# Nanobody substitutions against ribosomal protein eS24

The target was small ribosomal subunit protein eS24 from Candidatus Bathyarchaeota archaeon.

Target sequence: MKFEVKIMDTKRNDLLRRNEVFFIVSHNGPTPSRIEIREKLANLLRIDVDRVYIVRMKTMTGARNTKGEAHIYDSPEQAKAIEPKHIIARNTPQKEEGEK

Starting nanobody, numbered sequentially rather than by an antibody scheme: QVQLVESGGGLVQPGRSLRLSCAASGYDISDKLMAWYRQAPGKQRELVASILPGISPYYADSVKGRFTISRDNGKNTVYLQMNSLKPEDTAVYYCNVNLNQYWGQGTQVTVSS

Modelled complex:
Amino acid sequence: MKFEVKIMDTKRNDLLRRNEVFFIVSHNGPTPSRIEIREKLANLLRIDVDRVYIVRMKTMTGARNTKGEAHIYDSPEQAKAIEPKHIIARNTPQKEEGEK
Amino acid sequence: QVQLVESGGGLVQPGRSLRLSCAASGYDISDKLMAWYRQAPGKQRELVASILPGISPYYADSVKGRFTISRDNGKNTVYLQMNSLKPEDTAVYYCNVNLNQYWGQGTQVTVSS
Repeated sequence: MKFEVKIMDTKRNDLLRRNEVFFIVSHNGPTPSRIEIREKLANLLRIDVDRVYIVRMKTMTGARNTKGEAHIYDSPEQAKAIEPKHIIARNTPQKEEGEK
Repeated sequence: QVQLVESGGGLVQPGRSLRLSCAASGYDISDKLMAWYRQAPGKQRELVASILPGISPYYADSVKGRFTISRDNGKNTVYLQMNSLKPEDTAVYYCNVNLNQYWGQGTQVTVSS
């Protein structure tokens, strides 16, 4: 699936030791998954994906654009301490086969 | 109005050093993703280094260990210290905000005998 991510702004939250990144995804097909966008952002910023969490996404009506916000923590440990568990779950790749 | 002004480029011999500066006006860069890119003739613009608060600076493999990106928020300025310069580093160097949003006009670096 081909898409491009454009960073629109970044803001620093020193209290939570994270960066808050606002982005737009341009896509020709279906909206990319949170996992795909997360990996693209980590690659774009050249950082460990375990520090990156997509916290919201909204596809704009009539356009092939999705606006989003990501939290990028100073460490994976900080992310697990601060980010709500349901957001962490939505940003975690799922295994498609059963685990015993 | 937002301006990014690069300076510090020039003609130098291989093995020498240069320090590039990027002064921003009309825009506070203190919490922004700042980057240096370069473009050699006939090539695509490439990311050289980037810096974001709370994150270790990124460097392209071709410059790692030779270049250092830094920031002085009091002067609203980003620097690129370029040591052990090679002919392959010859390019126009550009300062950038948020990887796409604002670009400077560039400063030429030429490394030649």

All structures and outcomes here came from computation, so each verdict on binding is a prediction, not a measurement.

## 1. D31W/G54Y

D31W/G54Y was predicted to impair binding relative to the starting design, which remained the baseline. In CDR1, Asp31 had hydrogen-bonded to target Thr10 and Arg12, while Gly54 in CDR2 had grazed target Arg12, Arg51 and Asp74. The variant could not be placed reliably. Either large ring may have crowded the interface.

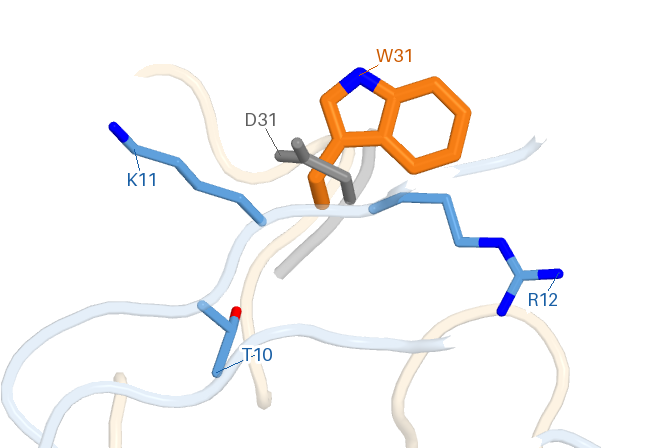
D31W is shown near target Thr10, Lys11 and Arg12, with the old side chain gray, the new one orange and target residues blue. Each close-up shows one of several predicted models, with close polar atoms joined by dashes; only those that persist from model to model count as bonds in the text.

## 2. Q101I

The Q101I variant's predicted grip on the target was looser than before. Gln101 in CDR3 had only brushed target Met8, and isoleucine found no lasting partner. The binder's Leu99 gained contact with target Ile7, so the contacts did not readily explain the decline. Glutamine stayed.

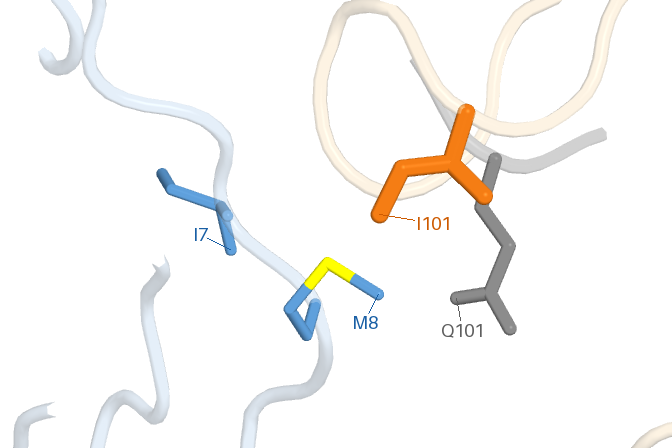
Q101I is shown with target Ile7 and Met8.

## 3. L33M/L52S/L99V

What L33M/L52S/L99V did, in the model, was sharply reduce binding. These leucines, one in each CDR, had rested against target Leu45, Asn19 and Leu44, respectively. No dependable arrangement of the complex emerged. Reshaping or shortening them may have spoiled the nonpolar fit, though no single substitution could be blamed, and none was kept.

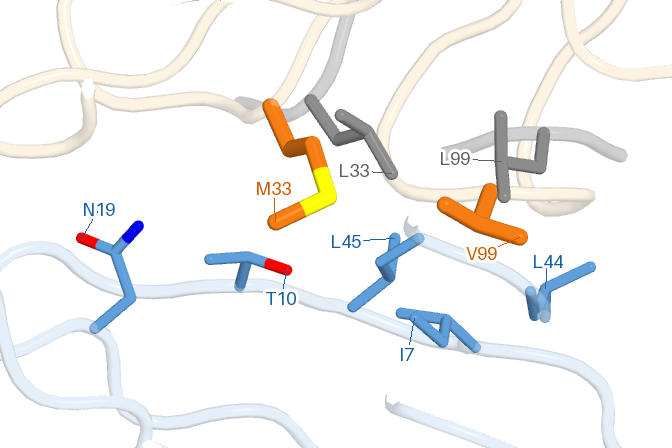
L99V and L33M are shown with target Ile7, Thr10, Asn19, Leu44 and Leu45.

## 4. P53F

Following P53F, the target was predicted to be bound less well than by the baseline. Like the CDR2 proline it replaced, phenylalanine lay against target Arg12 and hydrogen-bonded through its backbone to target Asn19. The contacts therefore gave no explanation, although proline's rigidity may have helped shape the loop. Pro53 was retained.

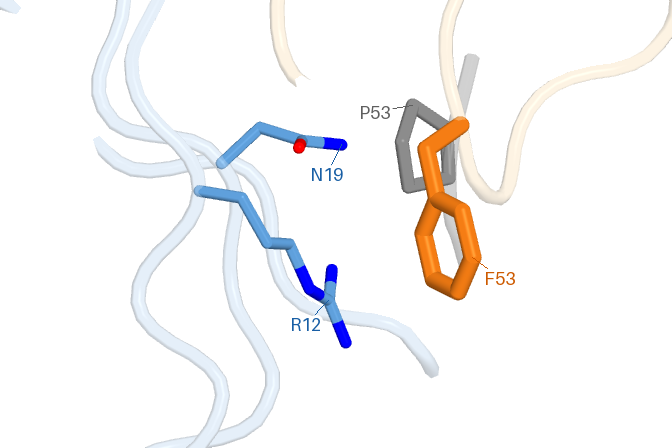
P53F is shown beside target Arg12 and Asn19.

## 5. L33V/N98T

In the L33V/N98T variant, the binder's predicted hold on the target was much weaker. Leu33 had joined target Thr10 through a backbone hydrogen bond and leaned on target Leu45, while Asn98 in CDR3 had touched target Ile7. The variant's position was uncertain. Short, beta-branched side chains may have reached these partners poorly, and the pair was discarded.

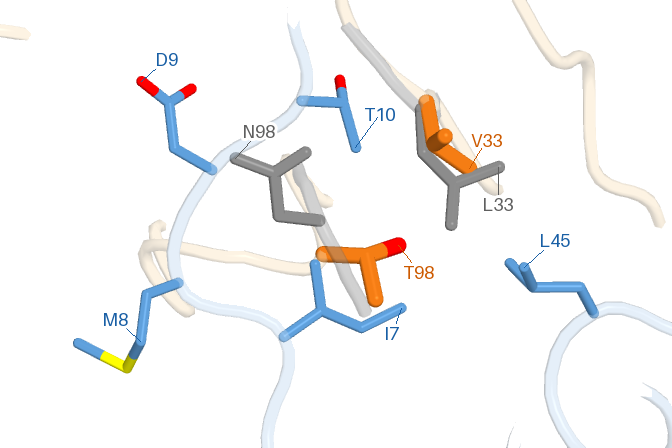
L33V/N98T is overlaid on the earlier design's pose, near target Ile7, Thr10 and Leu45.

## 6. D28S/D31S/N98L

D28S/D31S/N98L was predicted to improve binding, and this candidate became the baseline. Position 28 in CDR1 had no persistent target contact before or after. Ser31 kept the backbone hydrogen bond to target Thr10, shifted its side-chain bond from the backbone of target Arg12 to that of Thr10, and lay against target Lys11 and Arg12.

Where Asn98 had met only target Ile7, leucine also covered target Asp9 and Thr10. A nonpolar side chain spreading along this strand was a plausible source of the gain, but this candidate could not separate the three substitutions.

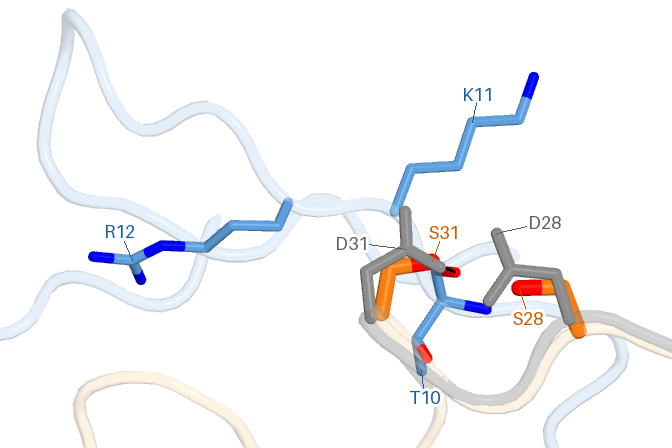
D31S and D28S are shown with target Thr10, Lys11 and Arg12.

## 7. Y58K

The Y58K variant's computed grip was far looser than the new baseline's. Tyr58 in CDR2 had lain against target Arg46. Lysine kept that contact and even added a hydrogen bond to the backbone of target Leu44. However, it put a positive charge beside arginine and removed a ring suited to arginine's flat guanidinium group, which may have outweighed the new bond. Tyrosine stayed.

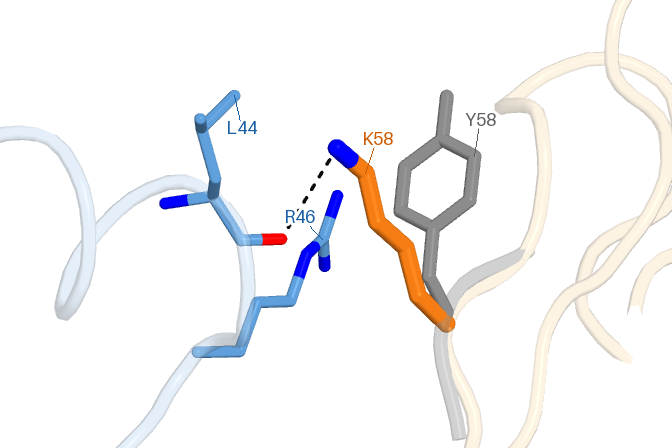
Y58K is shown near target Leu44 and Arg46, with the old binder overlaid on the new pose.

## 8. G54R

What G54R did was greatly reduce predicted binding. Gly54 had sat just within reach of target Arg12 and Asp74, and the arginine variant found no reliable placement. As with the earlier tyrosine, there may have been too little room for a large side chain, or CDR2 may have needed a backbone shape that glycine adopts easily. Glycine was kept.

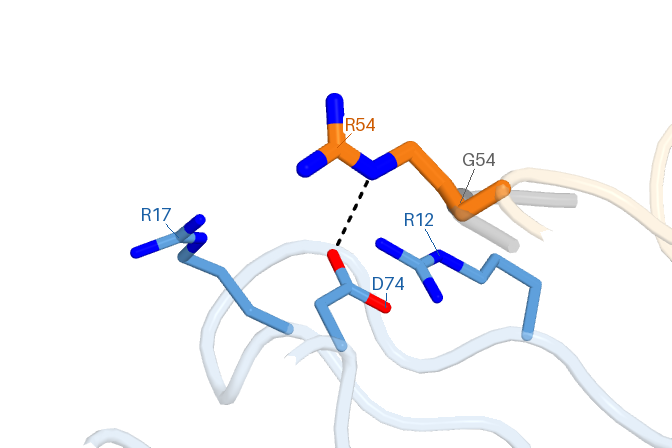
G54R is shown with target Arg12, Arg17 and Asp74.

## 9. S31D/S56P

Following S31D/S56P, the target was expected to be bound better than by the baseline, and both substitutions were carried forward. The restored Asp31 again hydrogen-bonded to the backbone of target Arg12, while keeping its backbone bond to target Thr10 and its contact with target Lys11 and Arg12. A negative charge should suit those basic neighbors.

In CDR2, Ser56 had had no regular partner, and proline only skimmed target Arg51. It may have stiffened the loop, but its share of the gain was unknown.

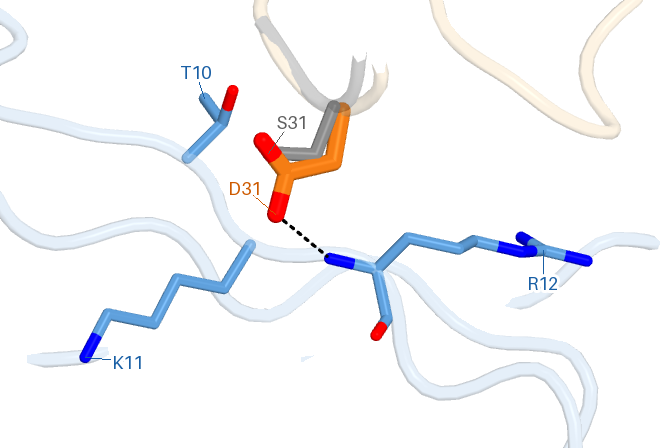
S31D is shown beside target Thr10, Lys11 and Arg12.

## 10. L98G

In the L98G variant, the modelled hold on the target was much weaker. Leu98 had spanned target Ile7, Asp9 and Thr10, and without its side chain the complex could not be modelled with confidence. Glycine presumably left that surface uncovered and made CDR3 more flexible. Leucine remained.

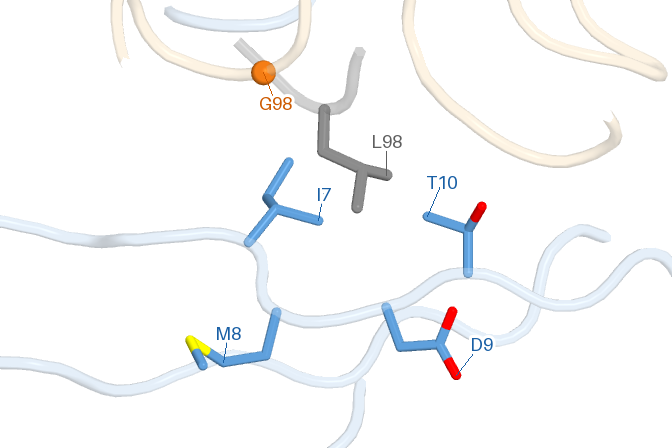
L98G is shown along the target strand from Ile7 to Thr10.

## 11. L52Q

L52Q was predicted to impair binding severely and was dropped. In the baseline, Leu52 of CDR2 nestled against target Thr10 and Asn19. Glutamine might seem a good match for those polar residues, yet the variant had no trustworthy placement. The site appeared to need leucine's compact nonpolar shape more than another hydrogen-bonding group.

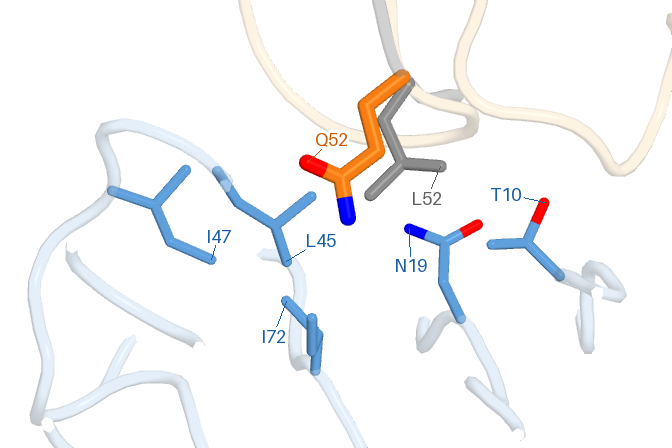
L52Q is overlaid on the earlier design's pose, among target Thr10, Asn19, Leu45, Ile47 and Ile72.

## 12. Q101E

The Q101E variant's predicted grip was tighter than before, making it the new baseline. Gln101 had lacked a consistent partner, whereas glutamate formed a salt bridge with target Lys6. Elsewhere, the binder's Ile55 gained contact with target Ile47. Glutamate is nearly the same shape as glutamine, so charge pairing was the likeliest explanation, and it was something the earlier isoleucine could not offer.

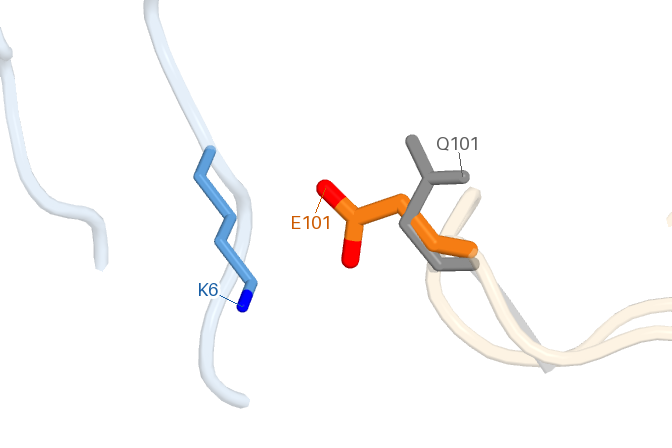
Q101E is shown with target Lys6.

## 13. K32M/Y58F/L99E

What K32M/Y58F/L99E did, by prediction, was cut binding heavily, so the baseline stood. Lys32 in CDR1 had formed a salt bridge with target Asp9 and a hydrogen bond to the backbone of target Thr10, and methionine's side chain could supply neither. Phenylalanine removed the hydroxyl from the ring beside target Arg46, and glutamate put a charge where Leu99 had met nonpolar target Leu44. No credible complex resulted, and the individual costs could not be separated.

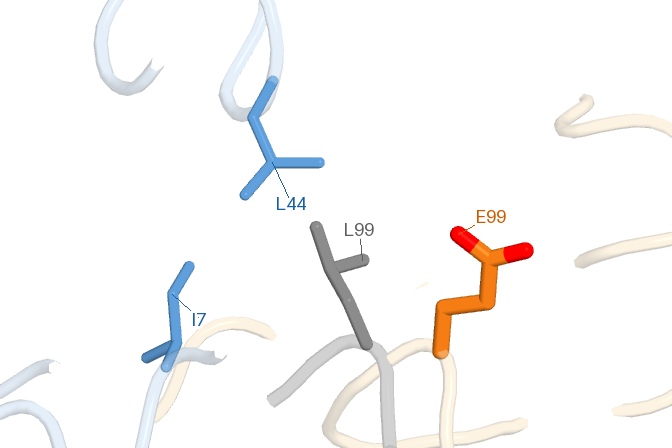
L99E is overlaid on the earlier design's pose, near target Ile7 and Leu44.

## 14. D31S/M34T/I55V

Following D31S/M34T/I55V, the target was predicted to be bound far worse than by the baseline. Ser31 retained only the backbone hydrogen bond to target Thr10, losing aspartate's contacts with target Lys11 and Arg12. Ile55 had pressed against target Ile47 and Ile72, but the shorter valine merely brushed Ile47 and other nearby residues. Position 34 in CDR1 had no stable target contact either way.

Ser31 had appeared in an improved candidate earlier, so the lost nonpolar packing or an internal effect of Thr34 may have contributed. All three were discarded.

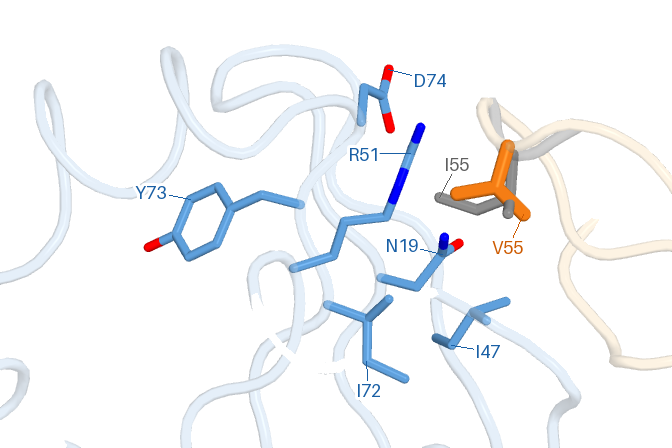
I55V is shown with target Asn19, Ile47, Arg51, Ile72, Tyr73 and Asp74.

## 15. L98N

In the L98N variant, the binder's computed hold was weaker. The original asparagine still touched target Ile7 and made a hydrogen bond to target Thr10, but no longer lay across Asp9 and Thr10. The binder's Leu33 lost its backbone bond to that threonine and its Leu52 lost contact with it, although its Leu99 reached target Ile7.

This single reversion supported a contribution from Leu98 to the gain in candidate 6. Leucine seemed to help seat the neighboring loops on the strand, and it was kept.

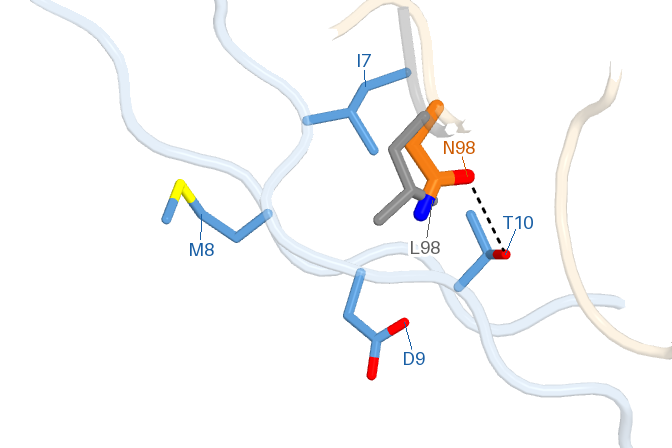
L98N is shown with target Ile7, Met8, Asp9 and Thr10.

## 16. G54Y/L98Y

G54Y/L98Y was expected to impair binding by a wide margin and was not adopted. Tyrosines replaced both the glycine near target Arg12 and Asp74 and the leucine covering target Ile7, Asp9 and Thr10. The binder's placement became unreliable. Every candidate that replaced Gly54 had fared poorly, so this result could not show whether position 98 would tolerate a ring.

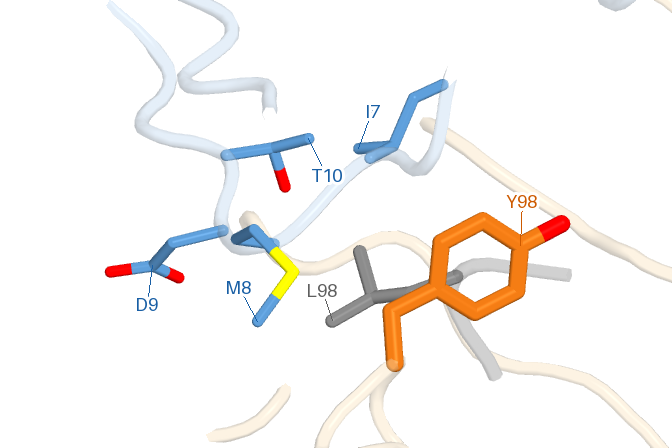
L98Y is shown along the target strand from Ile7 to Thr10.

## 17. S50Y

The S50Y variant's expected grip was far looser than before. Ser50 in CDR2 had made only glancing contact with target Leu45. Tyrosine lay against that residue and hydrogen-bonded to its backbone, but the binder's Leu33 lost its own contact with Leu45. The ring may have displaced a better-fitting partner, so its added contacts came at a cost. Serine stayed.

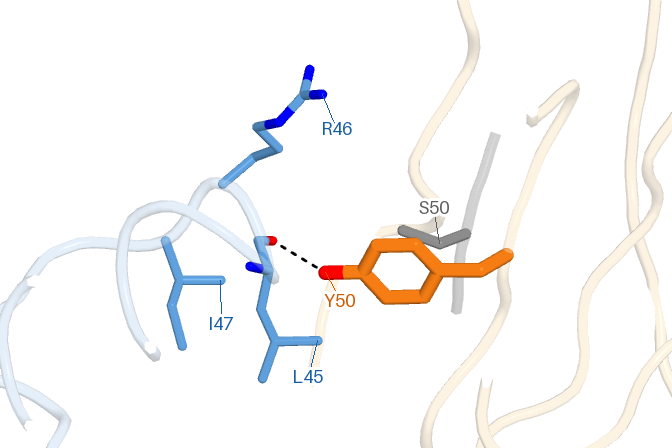
S50Y is shown beside target Leu45, Arg46 and Ile47.

## 18. L52Y

What L52Y did was greatly reduce computed binding. With tyrosine in place of the leucine against target Thr10 and Asn19, no convincing complex was obtained. The ring may have been too bulky or its hydroxyl awkward to bury. Together with the glutamine result, this suggested a narrow preference for size and polarity, and Leu52 remained.

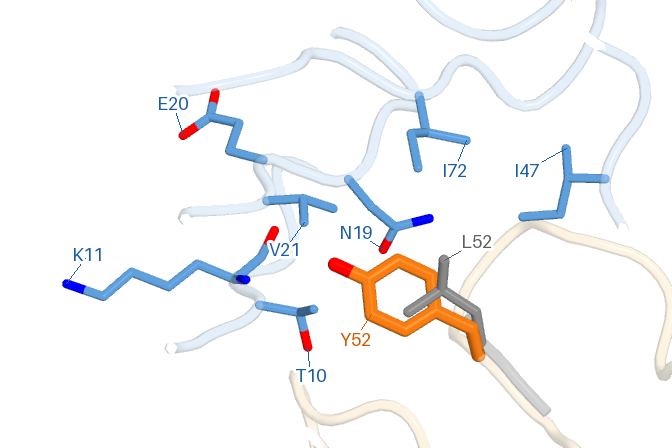
L52Y is overlaid on the earlier design's pose, near target Thr10, Asn19, Val21, Ile47 and Ile72.

## 19. L52F/Y58V

Following L52F/Y58V, the target was predicted to be bound much less well than by the baseline, which was retained. Phe52 kept leucine's contacts with target Thr10 and Asn19 and also reached target Val21. Val58 still touched target Arg46, as tyrosine had. The contacts alone did not account for the loss. A strained fit at 52 or the missing ring at 58 could have been responsible.

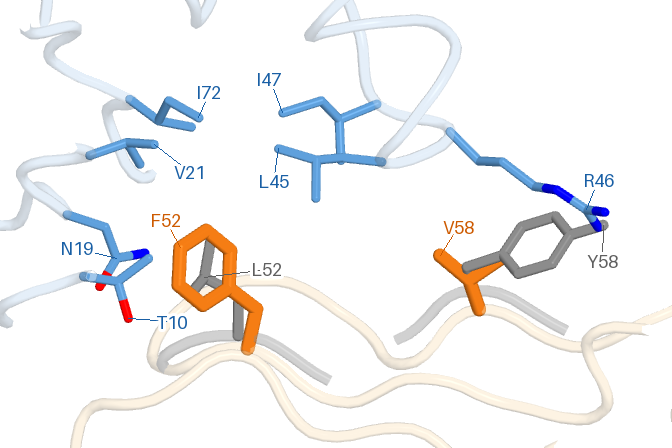
L52F/Y58V is shown with target Thr10, Asn19, Val21 and Arg46 among the surrounding residues.

## The final design and what the target favored

The best design was candidate 12, which differed from the start by D28S/S56P/N98L/Q101E. It was predicted to bind far better than the starting nanobody, with a confidently modelled interface.

Final sequence: QVQLVESGGGLVQPGRSLRLSCAASGYSISDKLMAWYRQAPGKQRELVASILPGIPPYYADSVKGRFTISRDNGKNTVYLQMNSLKPEDTAVYYCNVLLNEYWGQGTQVTVSS

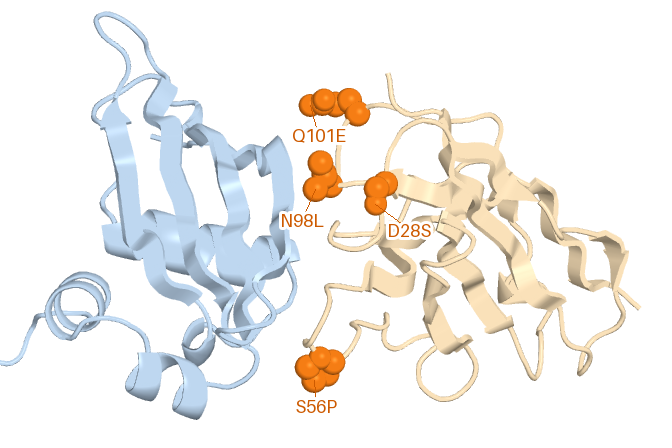
The final complex is shown with the target pale blue, the binder pale orange and the side chains that differ from the start as orange spheres.

The predictions favored a binder that followed the target strand from Lys6 to Arg12 with complementary charges. Binder Glu101 paired with target Lys6, binder Lys32 with target Asp9, and binder Asp31 lay beside target Lys11 and Arg12. The backbones of binder residues 31 and 33 hydrogen-bonded to target Thr10, and that of Pro53 to target Arg12 and Asn19.

They also favored medium-sized aliphatic side chains on the binder: Leu98 over target Ile7, Asp9 and Thr10, Leu52 against target Thr10 and Asn19, Leu33 and Leu99 on helical target residues Leu45 and Leu44, and Ile55 against target Ile47 and Ile72. Target Arg46 was met by the binder's Tyr58 and framework Leu47. Single substitutions supported Leu52, Pro53, Gly54, Ser50, Tyr58, Leu98 and Glu101, whereas Asp31, Lys32, Leu33, Ile55 and Leu99 were varied only in combinations. The value of Ser28 and Pro56 was never isolated.

The predictions argued against large side chains at binder positions 50, 53 and 54, glutamine or tyrosine at 52, a positive charge at 58, and glycine or asparagine at 98. An extra hydrogen bond did not make up for disturbed packing or a likely charge clash.